Interviewer: A phenylalanine on one of the target's strands lies against two helices of the binder. What are these proteins?

The target is a bacterial CYTH domain-containing protein: MYIMEIEAKFLIENPNELESFLNNFVNPIELEINDIYFDDNYLNLLKNYHCAFRIRKENEKFYFTIKRKLQDNNNLFKRIEIEKEITSGIYEKLKKSEFYFCFDNIKIKIFPIIEIFLKRKLYLIGNLKVSSDKVIFNDRITMNFLEIEGNENDILEFINNLRKHFNLVEWKISKLETALKFNYGFY

The starting design is a 63-residue minibinder: MTLEELEKMTLAELDAAFDAAVDELGSKPEYDPEIASQAALIFVVMIQKAEDQYRSGGGRRRR

Folding the sequences together gives this model.
């Protein structure tokens, strides 16, 4: 089944201070995440169909995920997300595989284009999923992000509270788009 | 299944069809790209239906 994913994303300069603040609410769930994104050589899935497709290893759990961007004029990411748990065997089969997507009767061959590793501290605060992410791009560039996912009003209220304590720098592109810009400066 | 057949299915039926395709992919000792492509086609139809429901104002969809 699908969900509406609504989230805000920020670049973090001082992750330790942010995490100390978040620890006052709940203890985090610690996740090691490896994402393998699929597209073709021209990035048609991302650029023409506004979709990101990945397989994810999250500790000992494995997932298929597709997200499709919705047009929105506020500063929040809004995407339709479909996520399905898969076995490790299927994950291992797919991580070096090709297959076809078909949009508008056009087949595109997709294959792994980029791998993103991150360490996540996930804080479940009320109905919000608040993540402090340490993301490693192309084995060389490390960035720290704050993501806040939930309903729009709860997200905005939590941001207002955080801004009393931290200077939050908005980050308006996805992790996939960030990785593509840093790897080769293209997509 | 064909794109036309999938487009007639509900999201719940598509969800079950996706699970069946993934089960079939996992049941074979070797990777079969046709089964993987079938699963991917189901995902495409699911995401398109979900977007259509969102754009029509929260799920009142009658054709």
């Amino acid at each position: 089944m699908y969900i509406m994913e609504i989230e805000a994303k920020f670049l973090i300069e001082n992750p330790n201070e942010l995490e100390s603040f978040l620890n006052n609410f709940v203890n985090p769930i610690e996740l090691e995440i490896n994402d393998i994104y699929f597209d073709d050589n021209y990035l048609n899935l991302l650029k023409n169909y506004h979709c990101a497709f990945r397989i994810r290893k999250e500790n000992e759990k494995f997932y298929f995920t597709i997200k499709r961007k919705l047009q929105d004029n506020n500063n929040l990411f809004k995407r339709i997300e479909i996520e399905k748990e898969i076995t490790s065997g299927i994950y291992e089969k797919l991580k070096k595989s090709e297959f076809y997507f078909c949009f508008d009767n056009i087949k595109i061959k997709i294959f792994p284009i980029i791998e993103i590793f991150l360490k996540r501290k996930l804080y479940l605060i009320g109905n919000l999923k608040v993540s402090s992410d340490k993301v490693i791009f192309n084995d060389r560039i490390t960035m720290n992000f704050l993501e806040i996912e939930g309903n729009e009003n709860d997200i905005l209220e939590f941001i207002n509270n955080l801004r009393k304590h931290f200077n939050l720098v908005e980050w308006k592109i996805s992790k996939l788009e960030t990785a593509l810009k840093f790897n080769y400066g293209f997509y | 299944m064909t794109l036309e057949e999938l487009e007639k299915m509900t999201l719940a039926e598509l969800d079950a069809a996706f699970d069946a395709a993934v089960d079939e992919l996992g049941s074979k000792p070797e990777y079969d790209p046709e089964i993987a492509s079938q699963a991917a086609l189901i995902f495409v139809v699911m995401i398109q239906k979900a977007e259509d429901q969102y754009r029509s104002g929260g799920g009142r969809r009658r054709r």

Designer: That is the target's Phe64, which meets the binder's second and third helices in a largely hydrophobic site edged with charges. All structures and binding outcomes here come from computation, not measurement. Each design is compared with its parent, the best so far.

Interviewer: A40G replaces the binder's Ala40, which rests on target Phe99 and Phe101, and R62K changes a tail residue with no steady contact. Is predicted binding worse?

Designer: No, better, and this becomes the parent. Gly40 only grazes target Tyr100 and Phe101, and Lys62 stays free, but binder Ser37 now leans on Tyr100 and Leu25 on target Ile90. Losing the methyl may let the helix settle, though neither substitution is isolated.

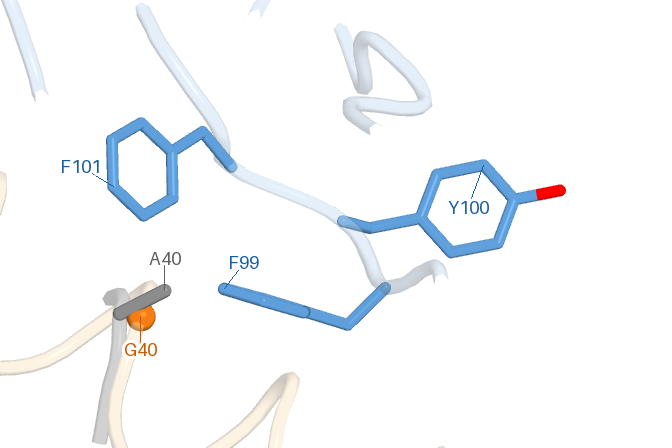
A40G beside target Phe99, Tyr100 and Phe101, with the old side chain gray, the new one orange and target residues blue. The close-ups each come from a single predicted structure, whose polar contacts are dashed; a bond that most other predictions lack is treated as absent in the text.

Interviewer: Binder Asp15 and Glu51 form salt bridges with target Lys84 and Arg68, respectively. Would you classify D15Q with E51D as enhancing, reducing or neutral for predicted affinity?

Designer: Strongly reducing. No reliable bound arrangement emerges, so the new contacts are unknown. Glutamine lacks the charge and aspartate has less reach, so both bridges may suffer.

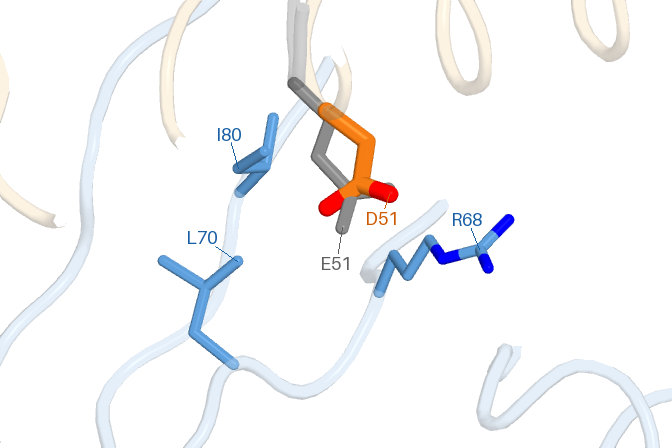
E51D with target Arg68, Leu70 and Ile80.

Interviewer: Say we introduce L11F and L25H. Binder Leu11 touches target Met1 and Tyr2, while Leu25 touches Ile90 and hydrogen-bonds through its backbone to Lys93. Gain, loss or no real change?

Designer: A large predicted loss. Phe11 keeps the same partners, while His25 keeps the bond but leaves Ile90 for Lys93. A polar ring may suit that spot poorly, or Phe11 may be too bulky.

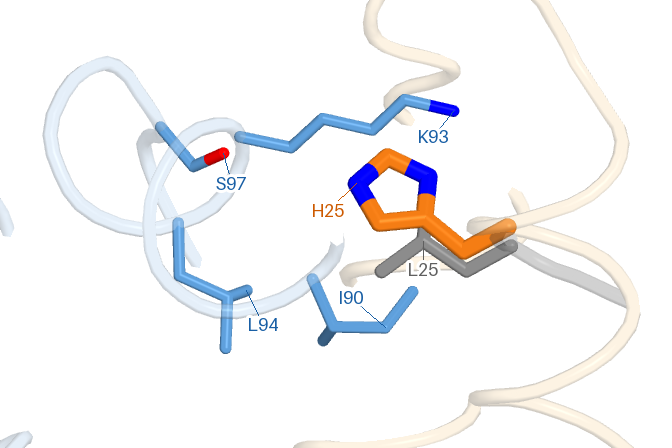
L25H with target Ile90, Lys93 and Leu94.

Interviewer: Binder Val22 touches target Ile90, and Glu51 bridges to Arg68 and touches Leu70. Does the binder do better with V22F and E51V?

Designer: Yes, predicted binding improves, and both are carried forward. On helix two, Phe22 spans target Phe64, Ile86, Ile90 and Leu94. On helix three, Val51 trades the salt bridge for contact with Arg68 and Ile80. Added hydrophobic burial at either position could explain it.

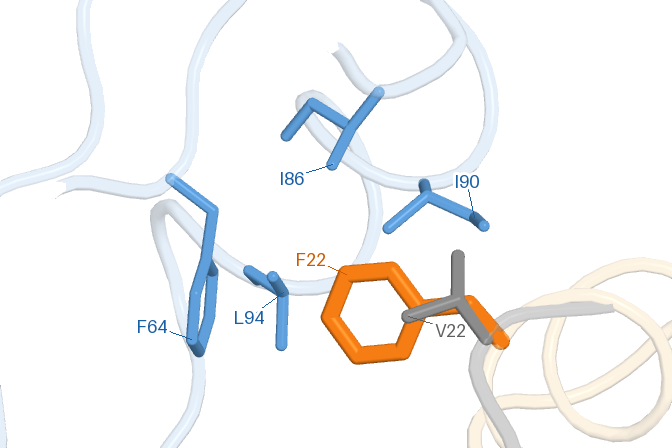
V22F with target Phe64, Ile86, Ile90 and Leu94.

Interviewer: The binder's loop residue Tyr31 lies against target Lys93 and Ser97 and hydrogen-bonds to the Glu98 backbone. Its Tyr54 covers target Met4, Leu70 and Ile80. Are Y31W and Y54H likely to reinforce the interaction?

Designer: No, they're predicted to undermine it badly. His54 keeps its partners. Trp31 adds target Leu94 but loses the hydrogen bond, and binder Ala36 and Ser37 lose their contacts too. The larger ring may dislodge that stretch.

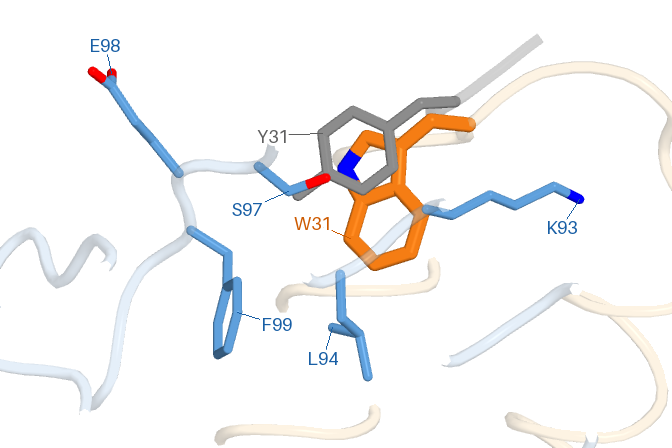
Y31W with target Lys93, Leu94, Ser97 and Glu98.

Interviewer: Binder Pro33 just brushes target Glu98 and Phe99, while Phe43 sits among Phe53, Phe64, Thr65, Ile66 and Ile82. Would P33R with F43V be a step backward?

Designer: No, more like standing still in the predictions, so the parent stays. Arg33 forms a salt bridge with Glu98, and Val43 reaches target Phe64, Ile82 and Phe101. The bridge may offset the lost ring, or both changes may matter little.

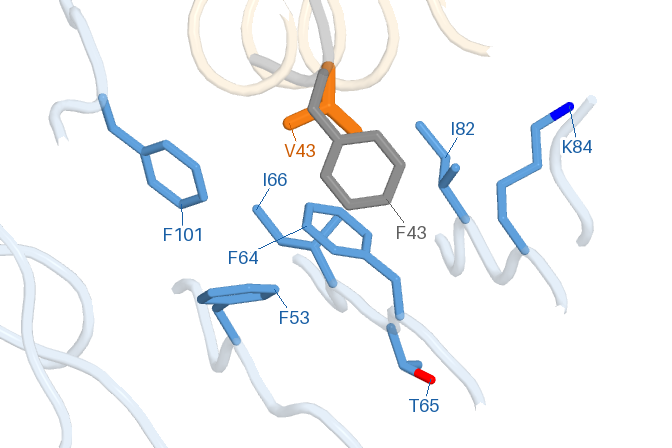
F43V with target Phe53, Phe64, Ile66, Ile82 and Phe101.

Interviewer: On helix three, Leu41 touches target Cys102, and Ile47 nestles among Ile66, Arg68, Ile80 and Ile82. Is the L41R, I47T design worse than the parent?

Designer: Yes, far worse by prediction, with no trustworthy placement on the target. Putting a charge and a hydroxyl at nonpolar contacts is probably costly, but their shares can't be separated.

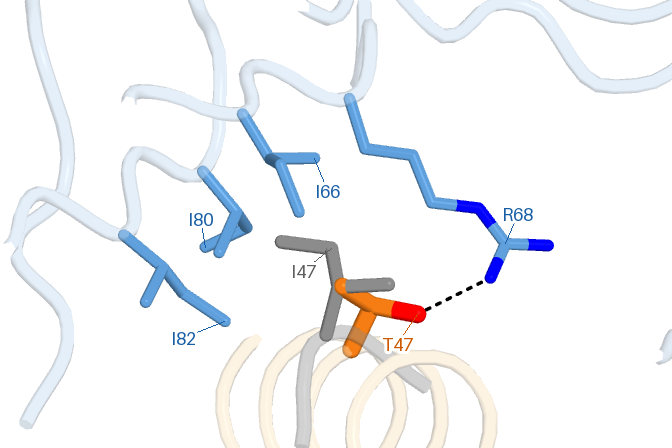
I47T with target Ile66, Arg68, Ile80 and Ile82.

Interviewer: F22V removes the binder's ring from target Phe64, Ile86, Ile90 and Leu94, and A36R replaces an alanine touching Phe99. How would you classify the pair?

Designer: As sharply reducing predicted affinity. Val22 retains only Ile90. Arg36 leaves Phe99 to hydrogen-bond with the target's Glu98 backbone, and binder Ser37 loses its bond to Tyr100. Arginine may crowd this edge, and the missing ring could contribute.

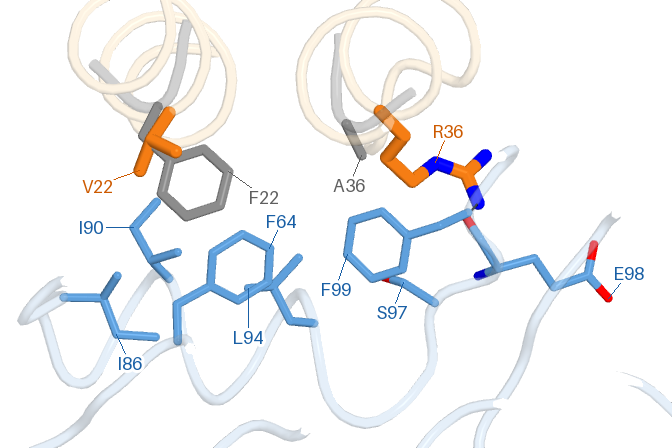
F22V and A36R with target Phe64, Ile90, Glu98 and Phe99.

Interviewer: Say we combine Y31W and P33W, replacing the tyrosine bonded to target Glu98 and the proline skimming Glu98 and Phe99. Gain, loss or neither?

Designer: A heavy predicted loss. Trp31 spreads over target Lys93, Leu94, Ser97 and Phe99, and Trp33 meets Glu98 and Tyr100, but the hydrogen bond disappears again. That suggests the tyrosine hydroxyl matters, although Y31W never appears alone.

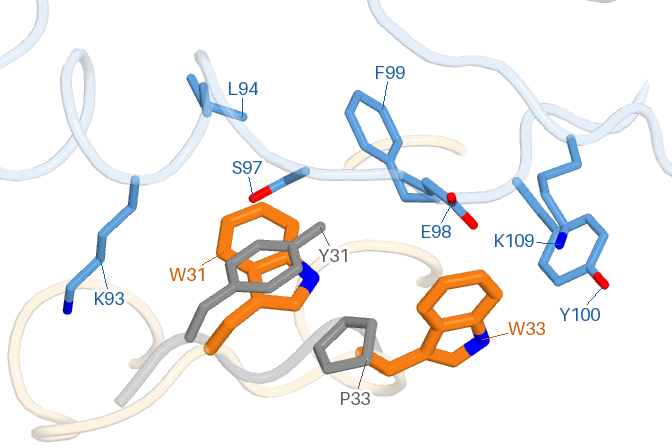
Y31W and P33W with target Lys93, Glu98, Phe99 and Tyr100.

Interviewer: Binder Phe18 rests on target Phe64 and Lys84, and the loop's Glu30 hardly reaches Lys93. Is binding expected to be better with F18Y and E30M?

Designer: No, much worse. Tyr18 keeps the same partners and Met30 has no steady one, so the contacts explain little. Burying a hydroxyl or removing a negative charge near Lys93 might be responsible.

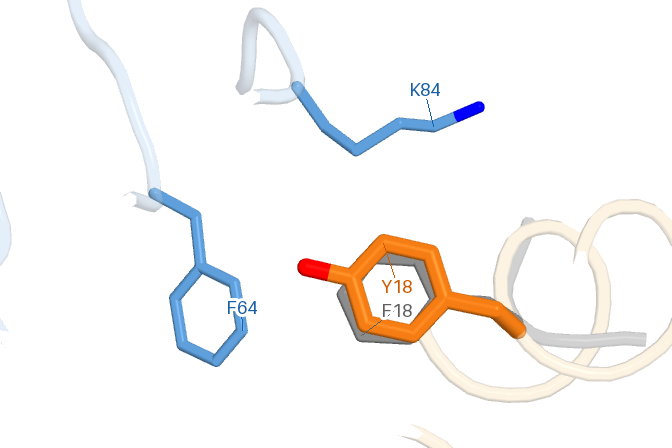
F18Y with target Phe64 and Lys84.

Interviewer: Binder Phe43 occupies the patch around target Phe53, Phe64 and Ile66, and Val51 touches Arg68 and Ile80. Would F43Y and V51I reinforce the interaction?

Designer: No, they're predicted to weaken it. Tyr43 hydrogen-bonds to the target backbone at Phe64 and Ile82 but leaves Phe53, while Ile51 keeps valine's partners. The new bonds may not repay the cost of taking a hydroxyl out of water.

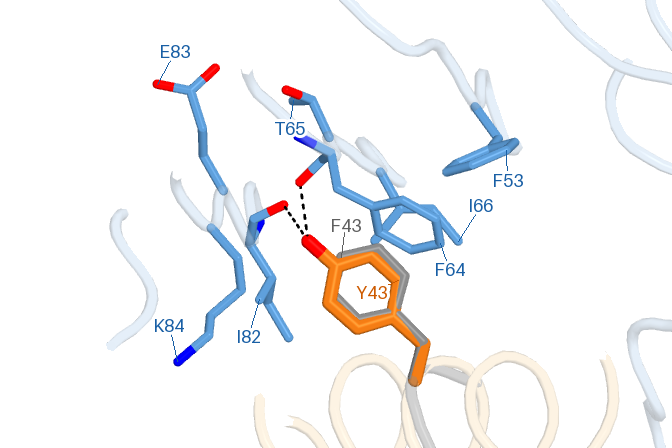
F43Y with target Phe53, Phe64, Ile66 and Ile82.

Interviewer: Binder Phe22 lies between target Phe64 and the helix carrying Ile90 and Leu94, and Lys28 bonds through its backbone to Lys93. Would F22Y with K28Y be a step backward?

Designer: Yes, a big one for predicted binding. Tyr22 gains a hydrogen bond to the target's Thr87 backbone but loses Leu94, and Tyr28 keeps the backbone bond. The hydroxyl may shift the ring unfavorably, or tyrosine may disturb the loop.

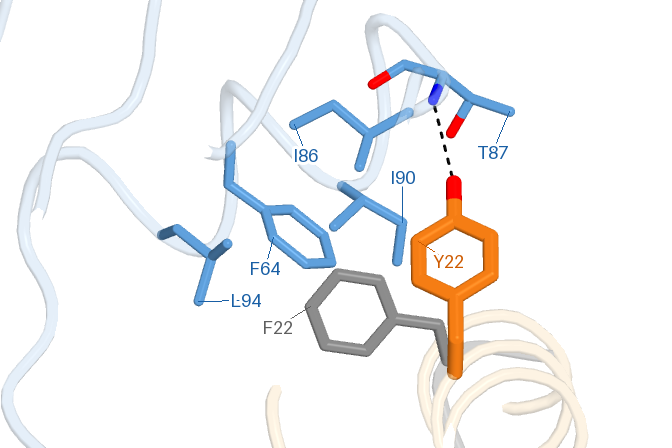
F22Y with target Phe64, Thr87, Ile90 and Leu94.

Interviewer: Binder Ser37 touches target Tyr100 and hydrogen-bonds to its backbone, while the tail's Arg63 grazes Met1 and Tyr2. Is the S37W, R63I design worse than the parent?

Designer: Yes, predicted to be far worse. Trp37 reaches target Tyr100, Cys102 and Lys107 but gives up the hydrogen bond, and Ile63 finds no lasting partner. A small polar side chain probably fits better against that strand.

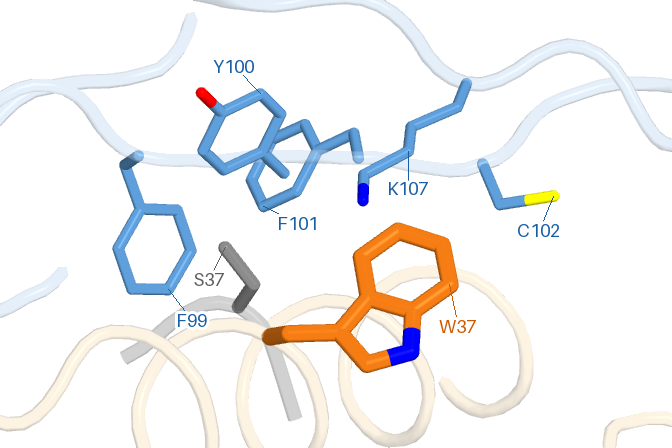
S37W with target Tyr100, Cys102 and Lys107.

Interviewer: F22V again takes the ring away from target Phe64, Ile86, Ile90 and Leu94, now alongside K28A at the loop residue bonded to Lys93. Enhancing, reducing or neutral?

Designer: Neutral for predicted affinity, and the parent stays. Val22 touches only Ile90, Ala28 keeps the backbone bond, and binder Gly26 adds another to Lys93. Unless K28A compensates, the ring is dispensable, which points to A36R in the earlier loss and hints at E51V in the earlier gain.

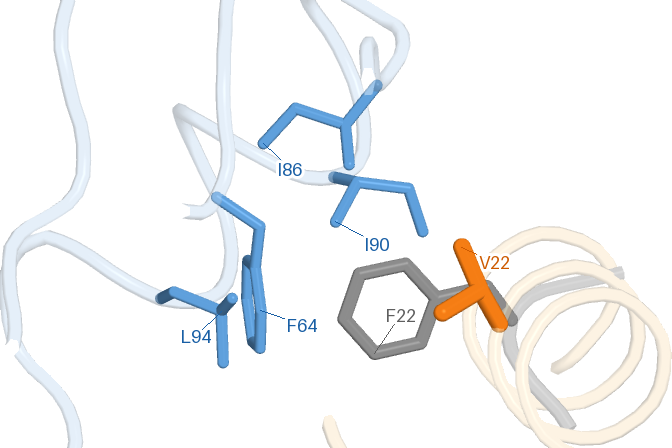
F22V with target Phe64, Ile86, Ile90 and Leu94.

Interviewer: Say we make L25I and E30D. Binder Leu25 bonds through its backbone to target Lys93, which Glu30 only brushes. Gain, loss or no real change?

Designer: A large predicted loss. Ile25 keeps the bond and Asp30 has no steady contact. Binder Tyr31 loses Lys93, and Ser37 its bond to target Tyr100. A branched residue on the helix or a shorter acid might reshape the loop.

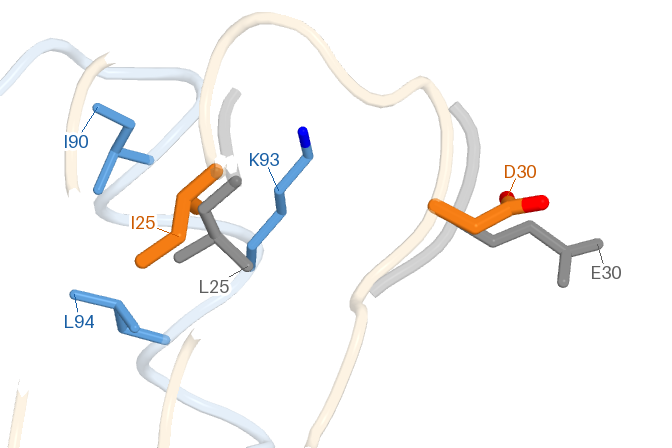
L25I and E30D with target Ile90, Lys93 and Leu94.

Interviewer: Which design is best overall?

Designer: The one carrying V22F, A40G, E51V and R62K, which has a confidently modelled interface and is predicted to bind far better than the start.

Its sequence is: MTLEELEKMTLAELDAAFDAAFDELGSKPEYDPEIASQAGLIFVVMIQKAVDQYRSGGGRRKR

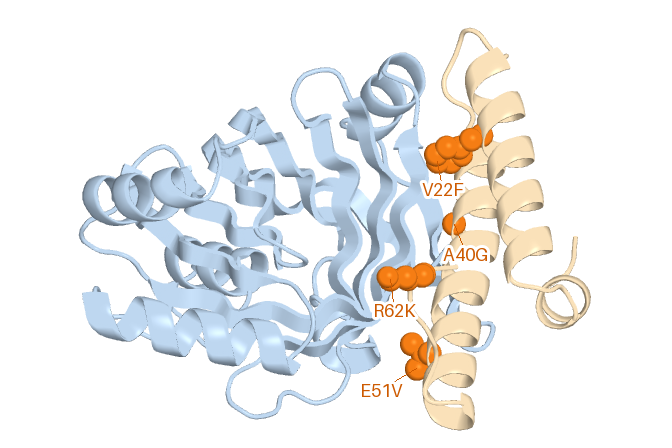
The whole final complex, with the target pale blue, the binder pale orange and side chains that differ from the start as orange spheres.

Interviewer: What does this target want from a binder?

Designer: The predictions favor hydrophobic side chains over the target's strands: binder Phe18 and Phe43 at Phe64, Ile47 among the isoleucines, and Val51 and Tyr54 near Ile80. Positions 22 and 43 can take valine in some combinations, while tyrosine at 18, 22 or 43 appears only in designs that fall behind.

Around that core, they favor binder Asp15 and Asp19 pairing with target Lys84, little bulk at 36 and 40, and Tyr31 and Ser37 hydrogen-bonding to the target backbone. Leu25 and Glu30 seem best left alone. Because substitutions come in pairs, these assignments are inferences, but the pattern argues against putting polar groups in the core or trading those edge hydrogen bonds for bulk.